# Mutating an antibody Fv against a bacterial gamma-butyrobetaine hydroxylase-like domain

The starting design is an antibody Fv modelled across the strands, loops and one helical patch of a bacterial gamma-butyrobetaine hydroxylase-like N-terminal domain-containing protein. All structures are computed, and each effect comes from comparing predicted interfaces, not from measurement.

Target sequence: MSQNSLFRPVKVQLLPESIIIQWDDGLISSYDHRYLRLNCRCAVCVGEWPSRREIDESTVPEDVYALEYTTVGQYALQFLWSDVHYTGIYTYELLRKLSTRT

Starting design: VH: QVQLVQSGAEVKKPGASVKVSCKGSGYNFEKLFIHWVRQAPGQRLEWIGEILPKYDLKKYNQKFKGRVTLTVDISASTAYMELSSLRSEDTAVYYCARPPEDEPLSTALEIWGQGTLVTVSS VL: DVVMTQSPLSLPVTPGEPASISCRSSQSLLDPIGTSQLNWYLQKPGQSPQLLIYGASNRASGVPDRFSGSGSGTDFTLKISRVEAEDVGVYYCMQHWFSPGTFGQGTKVEIK

The predicted pose of the binder on its target:
């Protein structure tokens, strides 16, 4: 919340293999579609964020992908997923946390 | 003007099917979900399902499991709801509705059709 | 399914009187950015539902100032500061944060 708290996307690309976010500090994040979908912060998923891999992954198709996105509020993205899930709202803070390898 | 215009009232016998149409105009039809909601006499509103024309994405209320089919004809800017194996309990007014154009993933339903009365009588 | 419970179910009012309608959700409707995904509709006699309030507290376009929504999480209130004759009808709260979308029982507001 405090120092270095918030970076903003300058570009978001929904590519066939991955979702790419370019941030205003120069970081480029790459997310596997299914990985991001499994880390959804929907009402069902609120709480144990880092352990979302233990949630019933069988309900999420192996070939799920993001179809569209929009900005929500001042600090979040919302995705429309190919499995008809669109209540997934990801704060920029969450997206940065999920971007551990890029 | 933005509007959703539905087909006229229908009278059906039990076991039949009904197909209600919903024509959207005044907006980019393919980019917004169309939701279907019904209201039996004296009862609360009940969500049936949703369809997004652009991707033919559909989700149904499990209560109607196997009896409802949502389709679209993008070139005609028209959505359809077909309900099969009709029962007297299916007598209701059926509405189509859509979210705000500037918030296409909103859960709010801003524009509603005028409703279609479907009467199922023996 | 998320159960939406309204109170009262019948609300006779005198014109000019305030009105207050309560809605409770069996699950929290709070989204990750702090908005509660709760909508209010009015169905006037013989008409389709019309959107009044979205996101618990935001008035839809063209909705008069006398309507206000409040609450968060599971408990919500719709207030009409001064009821007018045109406000009669059935008021519904609704959620579609969880699928399937679900409505409350309705609150019938009528002039006594």
């Amino acid at each position: 919340m405090s120092q270095n708290s918030l970076f903003r996307p300058v570009k978001v690309q929904l590519l066939p293999e991955s979702i790419i976010i370019q941030w205003d500090d120069g970081l480029i994040s790459s997310y596997d579609h299914r990985y991001l979908r499994l880390n959804c912060r929907c009402a069902v998923c609120v709480g144990e964020w880092p352990s979302r891999r233990e949630i019933d992954e069988s309900t999420v198709p192996e070939d799920v992908y993001a179809l569209e996105y929009t900005t929500v509020g001042q600090y979040a993205l919302q995705f429309l997923w190919s499995d008809v899930h669109y209540t997934g709202i990801y704060t920029y803070e969450l997206l940065r946390k999920l971007s551990t390898r890029t | 003007q933005v509007q959703l215009v539905q087909s006229g009232a229908e009278v059906k016998k039990p076991g039949a099917s009904v197909k209600v149409s919903c024509k959207g105009s005044g907006y980019n039809f393919e980019k917004l979900f169309i939701h279907w909601v019904r209201q039996a006499p004296g009862q609360r509103l009940e969500w049936i399902g949703e369809i997004l024309p652009k991707y033919d994405l559909k989700k149904y209320n499990q209560k109607f499991k196997g009896r409802v089919t949502l389709t679209v004809d993008i070139s005609a800017s028209t959505a359809y709801m077909e309900l099969s194996s009709l029962r007297s309990e299916d007598t209701a007014v059926y509405y189509c509705a859509r979210p705000p154009e500037d918030e296409p993933l909103s859960t709010a339903l801003e524009i509603w059709g005028q409703g279609t009365l479907v009467t199922v009588s023996s | 399914d998320v159960v939406m419970t309204q109170s009262p179910l019948s609300l006779p009012v005198t014109p000019g009187e305030p009105a207050s309608i309560s809605c409770r959700s069996s699950q929290s409707l709070l989204d990750p950015i702090g908005t509660s995904q709760l909508n209010w509709y009015l169905q006037k006699p013989g008409q389709s539902p019309q959107l009044l309030i979205y996101g618990a507290s935001n008035r839809a376009s063209g909705v008069p100032d006398r309507f206000s929504g409040s609450g968060s999480g599971t408990d919500f209130t719709l207030k009409i500061s001064r009821v007018e004759a045109e406000d009669v009808g059935v008021y519904y709260c609704m959620q579609h944060w969880f699928s399937p979308g679900t409505f409350g029982q309705g609150t019938k507001v009528e002039i006594k």

Numbering runs sequentially along each chain and follows no antibody scheme. Heavy-chain Phe33, Tyr55, Leu57 and Leu105 share a largely hydrophobic patch formed by target Leu67, Leu80, Val84 and Tyr86. Heavy-chain Lys54 and Tyr55 make polar contacts with target Glu68. Light-chain Asp31, Pro32 and Trp97 gather around target Ile89, while light-chain Phe98 rests on target Ala43 and Val44. Each variant is built from and compared with the template, the best design so far.

(1) The light-chain D31S variant is predicted to bind the target about as well as the template. Asp31 in CDR-L1 lies against target Ile89, which the smaller serine only grazes, so this contact seems to matter little. The template keeps aspartate.

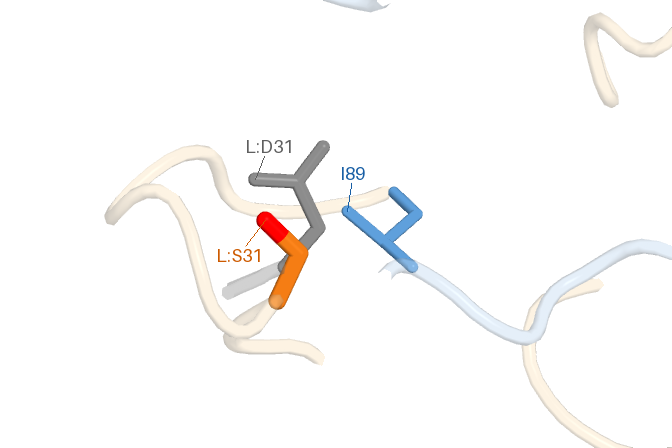
Light-chain D31S beside target Ile89, with the old side chain gray, the new one orange and the target blue. Each close-up shows one of several predicted models, with close polar atoms joined by dashes; the text goes by what most predictions agree on, which may be fewer bonds.

(2) For light-chain W97Y, the prediction is improved binding. Tryptophan in CDR-L3 covers target Thr87 and Ile89. Tyrosine keeps Thr87, trades Ile89 for target Cys42 and Ala43, and hydrogen-bonds to the Ala43 backbone. A ring that both packs and anchors itself probably suits this site, and a new hydrogen bond from light-chain Ser28 to target Glu48 may help. This variant becomes the template.

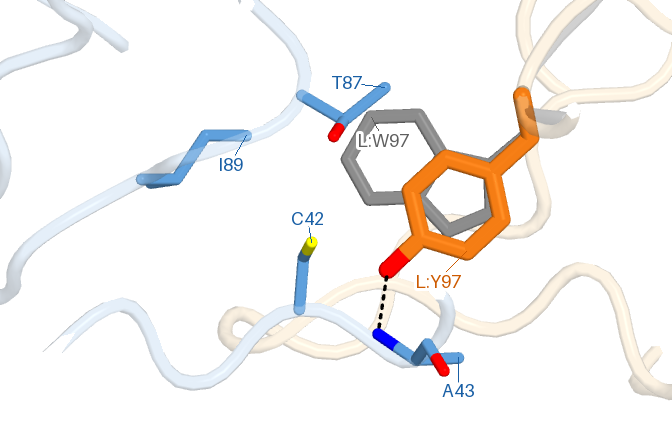
Light-chain W97Y with target Cys42, Ala43, Thr87 and Ile89.

(3) The light-chain Y97A variant's modelled grip is looser than before. Alanine only brushes target Val44 and Thr87, giving up the tyrosine's packing and its bond to target Ala43. A methyl group appears too short to span the gap, and tyrosine stays.

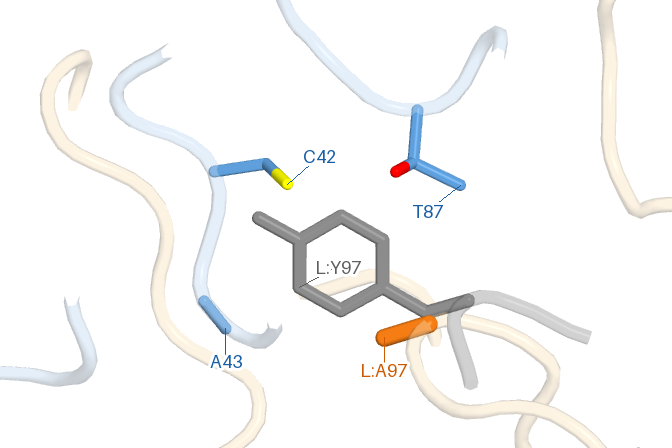
Light-chain Y97A with target Cys42, Ala43 and Thr87.

(4) The heavy-chain L57F variant is predicted to be a far worse binder than the template. Leu57 in CDR-H2 nestles among target Leu67, Leu80, Ser82 and Val84. Phenylalanine loses target Leu80, as does heavy-chain Phe33, which suggests that the larger, flat ring disturbs a closely fitted cluster. Leucine is retained.

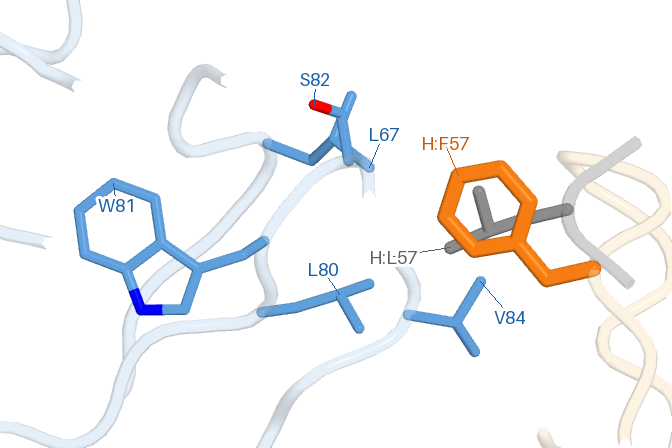
Heavy-chain L57F with target Leu67, Leu80, Trp81, Ser82 and Val84.

(5) The computed result for heavy-chain Y55E is poorer binding. Tyr55 in CDR-H2 hydrogen-bonds to target Glu68 and to the backbone of target Leu67. Glutamate still touches Leu67, but forfeits both bonds and puts a negative charge near Glu68, where repulsion is likely. The mutation is dropped.

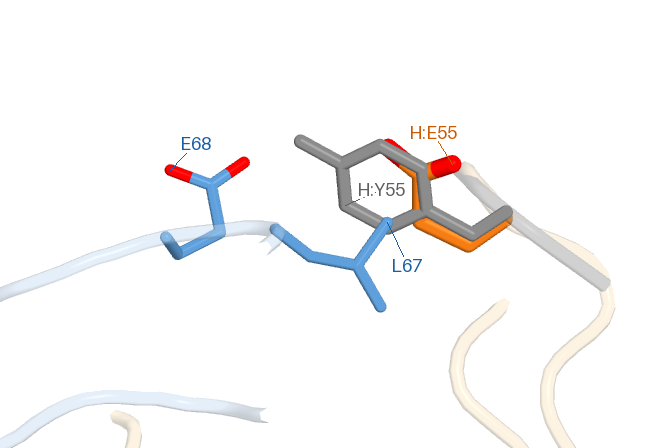
Heavy-chain Y55E with target Leu67 and Glu68.

(6) With heavy-chain Y55L + L105M, the predicted grip is far looser. Leu55 lacks the tyrosine's hydrogen bonds and its contact with target Glu68. In CDR-H3, Met105 spreads further than leucine, reaching target Glu68, Tyr69, Thr70 and Phe79, but its backbone no longer bonds to target Gln78. Broader contact does not rescue the pair, though neither mutation can be blamed alone. Both are discarded.

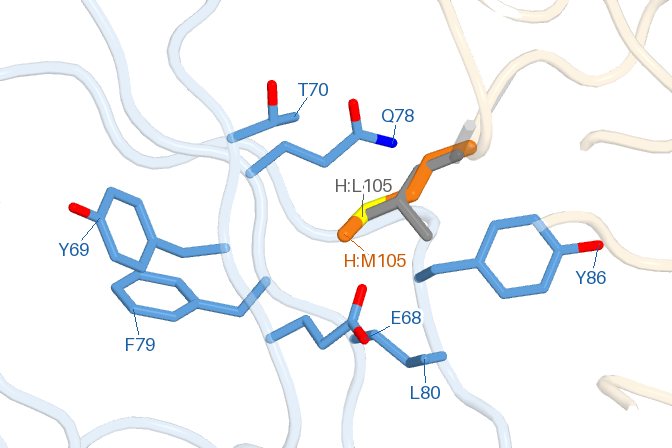
Heavy-chain L105M with target Glu68, Tyr69, Thr70, Gln78, Phe79, Leu80 and Tyr86.

(7) The light-chain Y97N variant is expected to bind worse than the template. Asparagine can form hydrogen bonds, yet here it misses the target Ala43 backbone and merely skims target Val44 and Thr87. Polarity apparently does not suffice without the ring's reach, and tyrosine remains.

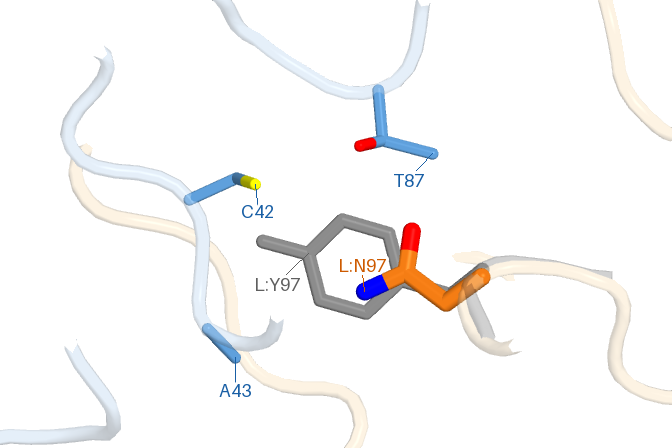
Light-chain Y97N with target Cys42, Ala43 and Thr87.

(8) For heavy-chain K54H + L105N, the prediction is much poorer binding. Histidine in CDR-H2 gives up the lysine's salt bridge to target Glu68 and finds no stable partner. Asn105 keeps target Tyr86 but loses target Gln78 and Leu80. Either loss could account for the decline, and the pair is rejected.

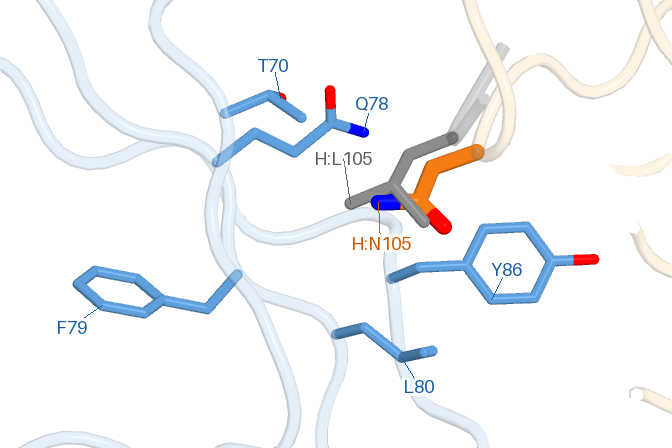
Heavy-chain L105N with target Thr70, Gln78, Phe79, Leu80 and Tyr86.

(9) The light-chain F98L variant's computed grip is looser than before. Leucine in CDR-L3 meets target Ala43 and Val44, as phenylalanine does. The cost may be indirect, since hydrogen bonds disappear between light-chain Ser28 and target Glu48 and between heavy-chain Tyr55 and target Leu67. Phenylalanine is kept.

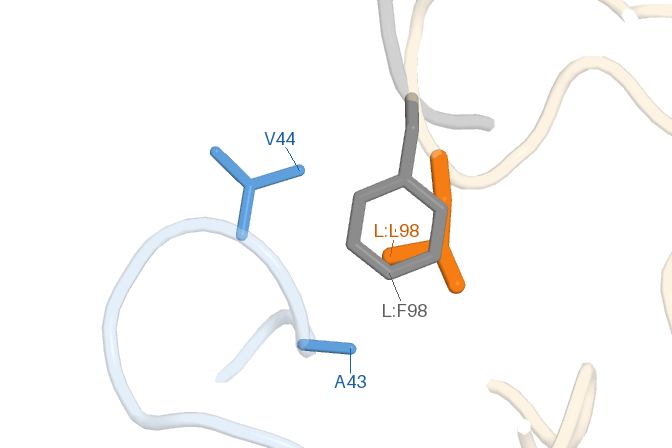
Light-chain F98L with target Ala43 and Val44.

(10) The heavy-chain L105Q variant is modelled as a far worse binder than the template. Glutamine stays against target Gln78 and Leu80, but loses target Tyr86 and the backbone hydrogen bond to Gln78. A polar amide probably suits this hydrophobic patch poorly, and leucine stays.

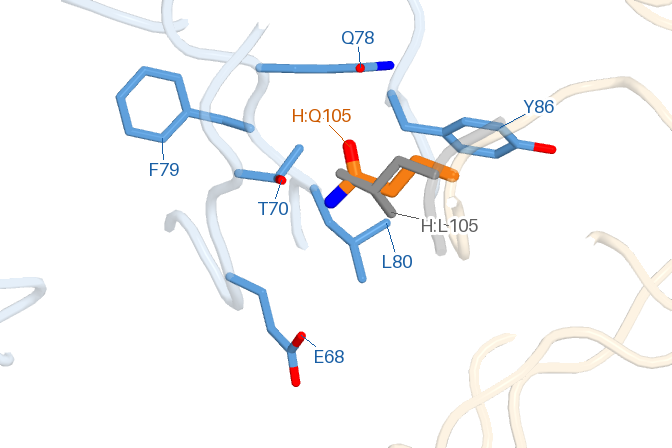
Heavy-chain L105Q with target residues including Gln78, Leu80 and Tyr86.

(11) Light-chain P32A + H96M yields improved predicted binding. Pro32 in CDR-L1 lies against target Cys42 and Ile89, whereas alanine only grazes target Arg41 and Ile89. In CDR-L3, His96 brushes target Tyr86, and methionine has no lasting target contact. Heavy-chain Lys59 regains a hydrogen bond to the target Val84 backbone, but several light-chain contacts vanish. The contacts do not readily explain the gain, and neither mutation can be credited alone. Both enter the template.

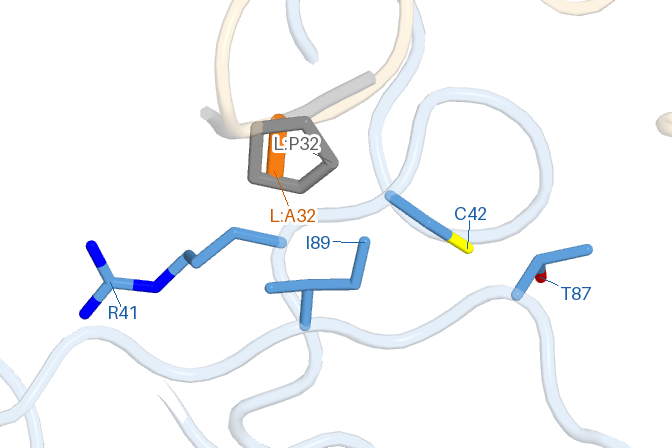
Light-chain P32A with target Arg41, Cys42, Thr87 and Ile89.

(12) The heavy-chain K58W variant's predicted grip is neither tighter nor looser. Lysine and tryptophan alike scarcely reach target Val84, so this CDR-H2 position seems peripheral. The template is unchanged.

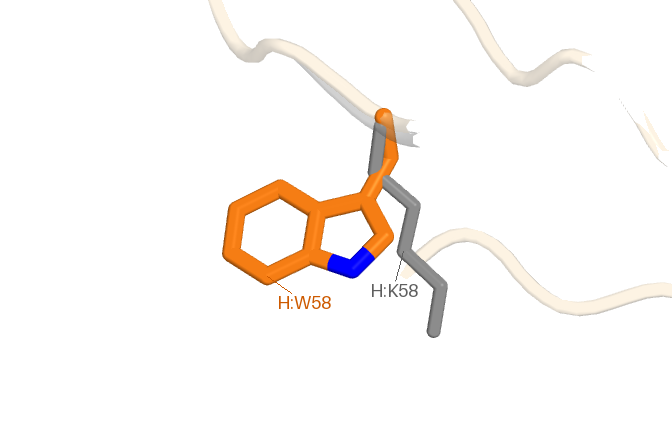
Heavy-chain K58W, with no target residue near enough to be drawn.

(13) Heavy-chain L105Q, now made on the updated template, again gives a far worse predicted binder. This time glutamine keeps the leucine's neighbours, target Gln78, Leu80 and Tyr86. Lost contacts therefore cannot explain the result, and the cost of burying a polar amide is a plausible cause. Leucine is retained.

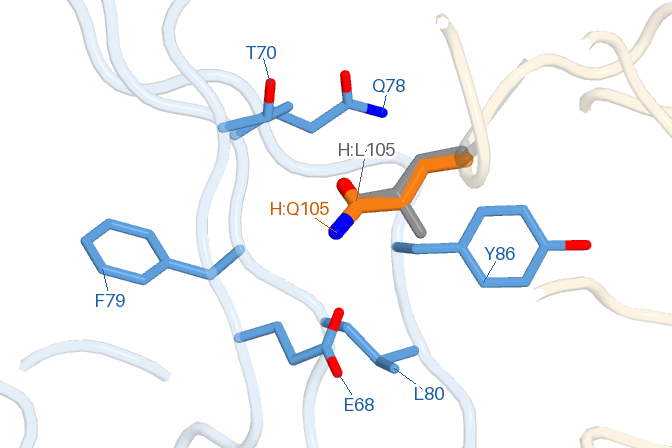
Heavy-chain L105Q with target Glu68, Thr70, Gln78, Phe79, Leu80 and Tyr86.

(14) The computed verdict on heavy-chain L105H is poorer binding. Histidine keeps target Leu80 and adds a hydrogen bond to target Glu68, but leaves target Gln78 and Tyr86. The new bond may repay only part of the lost packing. The mutation is not carried forward.

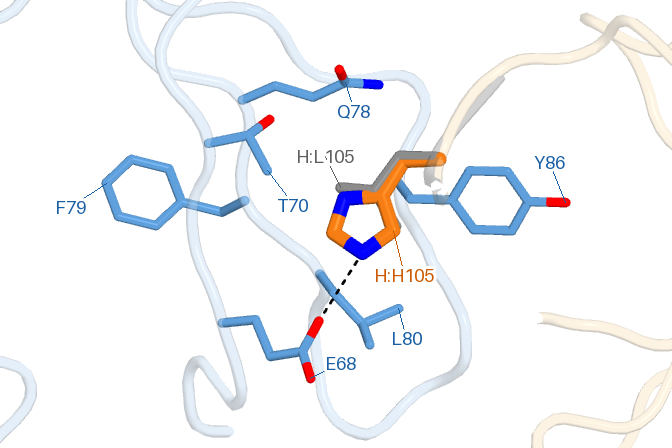
Heavy-chain L105H with target residues including Glu68, Gln78, Leu80 and Tyr86.

(15) The light-chain D31L variant is expected to hold the target more loosely. Both side chains make only glancing contact with target Ile89, so the contacts offer no explanation. Since serine is tolerated on an earlier template, this loop position may prefer a polar residue. Aspartate stays.

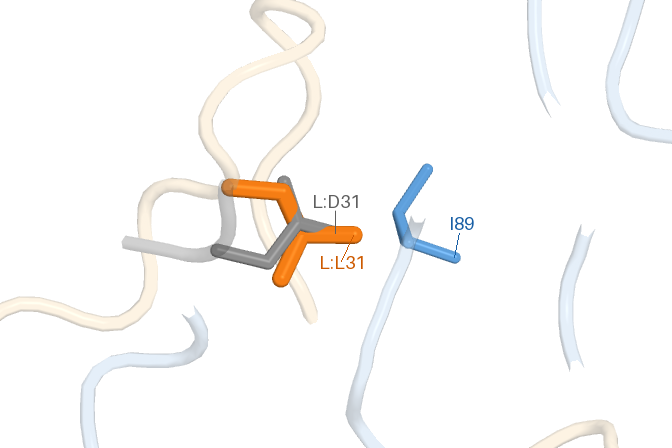
Light-chain D31L beside target Ile89.

(16) The heavy-chain K54R variant is predicted to be about as good a binder as the template. Arginine preserves the salt bridge to target Glu68, suggesting that positive charge matters more here than exact shape. The template keeps lysine.

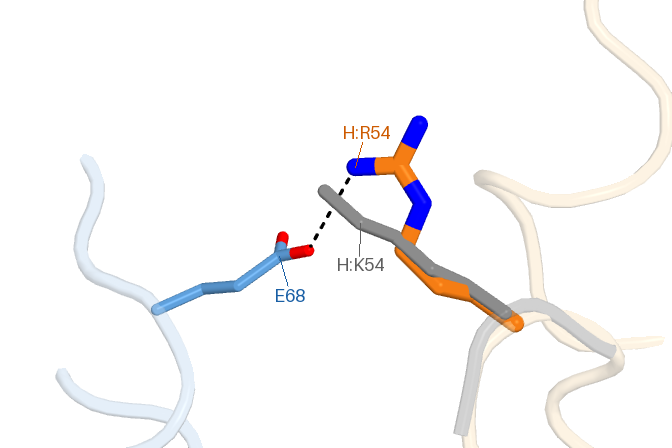
Heavy-chain K54R beside target Glu68.

(17) For heavy-chain K58F + K59Y, the modelled outcome is much poorer binding. Position 58 remains marginal, while its CDR-H2 neighbour Tyr59 touches target Val84 without the lysine's hydrogen bond to that residue's backbone. Because position 58 tolerates tryptophan, K59Y is the likelier cause, although no variant isolates it. Neither mutation is kept.

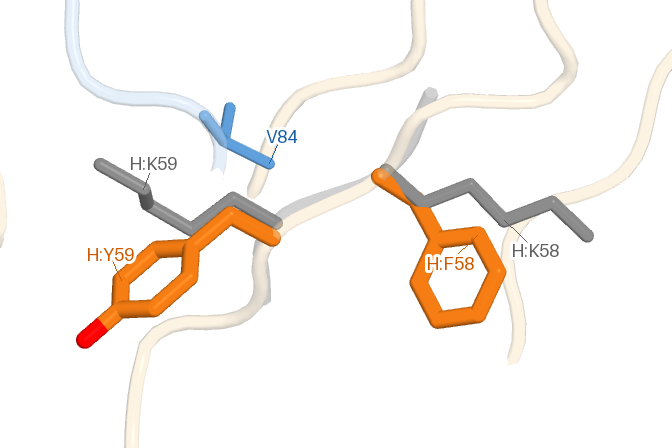
Heavy-chain K58F + K59Y beside target Val84.

(18) The heavy-chain L52F variant's predicted grip is tighter than before. Leu52 in CDR-H2 hardly reaches target Leu80, whereas phenylalanine lies against both Leu80 and target Glu68. Heavy-chain Leu105 also gains contact with target Phe79. The ring seems to fill spare room, unlike the same substitution at heavy-chain position 57, where leucine already fits closely. This variant becomes the template.

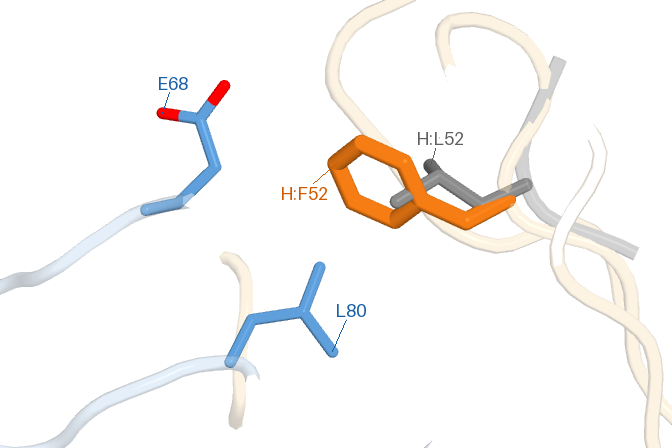
Heavy-chain L52F with target Glu68 and Leu80.

The best design overall combines heavy-chain L52F with light-chain P32A + H96M + W97Y. It is predicted to bind far better than the starting design, and its interface is modelled with confidence.

Final design: VH: QVQLVQSGAEVKKPGASVKVSCKGSGYNFEKLFIHWVRQAPGQRLEWIGEIFPKYDLKKYNQKFKGRVTLTVDISASTAYMELSSLRSEDTAVYYCARPPEDEPLSTALEIWGQGTLVTVSS VL: DVVMTQSPLSLPVTPGEPASISCRSSQSLLDAIGTSQLNWYLQKPGQSPQLLIYGASNRASGVPDRFSGSGSGTDFTLKISRVEAEDVGVYYCMQMYFSPGTFGQGTKVEIK

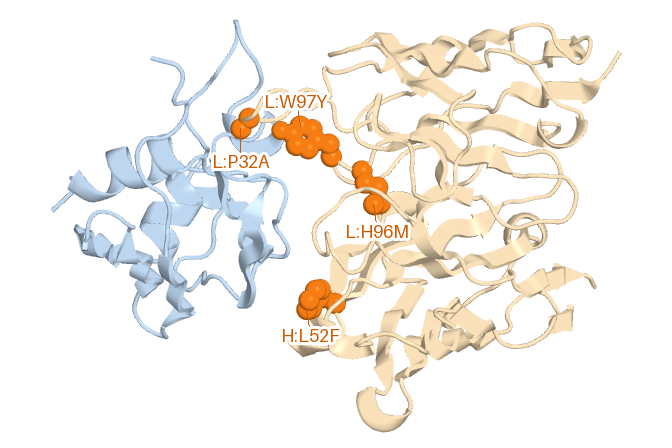
The final complex, with the target pale blue, the binder pale orange and the side chains that differ from the start as orange spheres.

The predictions favor a binder that covers target Leu80 and its neighbours with well-fitted hydrophobic side chains: aromatic rings at heavy-chain positions 33 and 52, and leucines at 57 and 105. Around this core they favor a positive charge at heavy-chain 54 and a tyrosine at 55, both facing target Glu68, with heavy-chain Glu50 bonded to target Tyr86 and heavy-chain Lys59 to the target Val84 backbone. At target Ala43 and Val44, they prefer light-chain Tyr97 and Phe98. Light-chain Ala32 and Met96 are supported only as a pair.

The predictions disfavor polar residues at heavy-chain 105, a negative charge at heavy-chain 55 and a bulky ring at heavy-chain 57. On the light chain, they disfavor leucine at position 31 and losing the aromatic ring at either 97 or 98.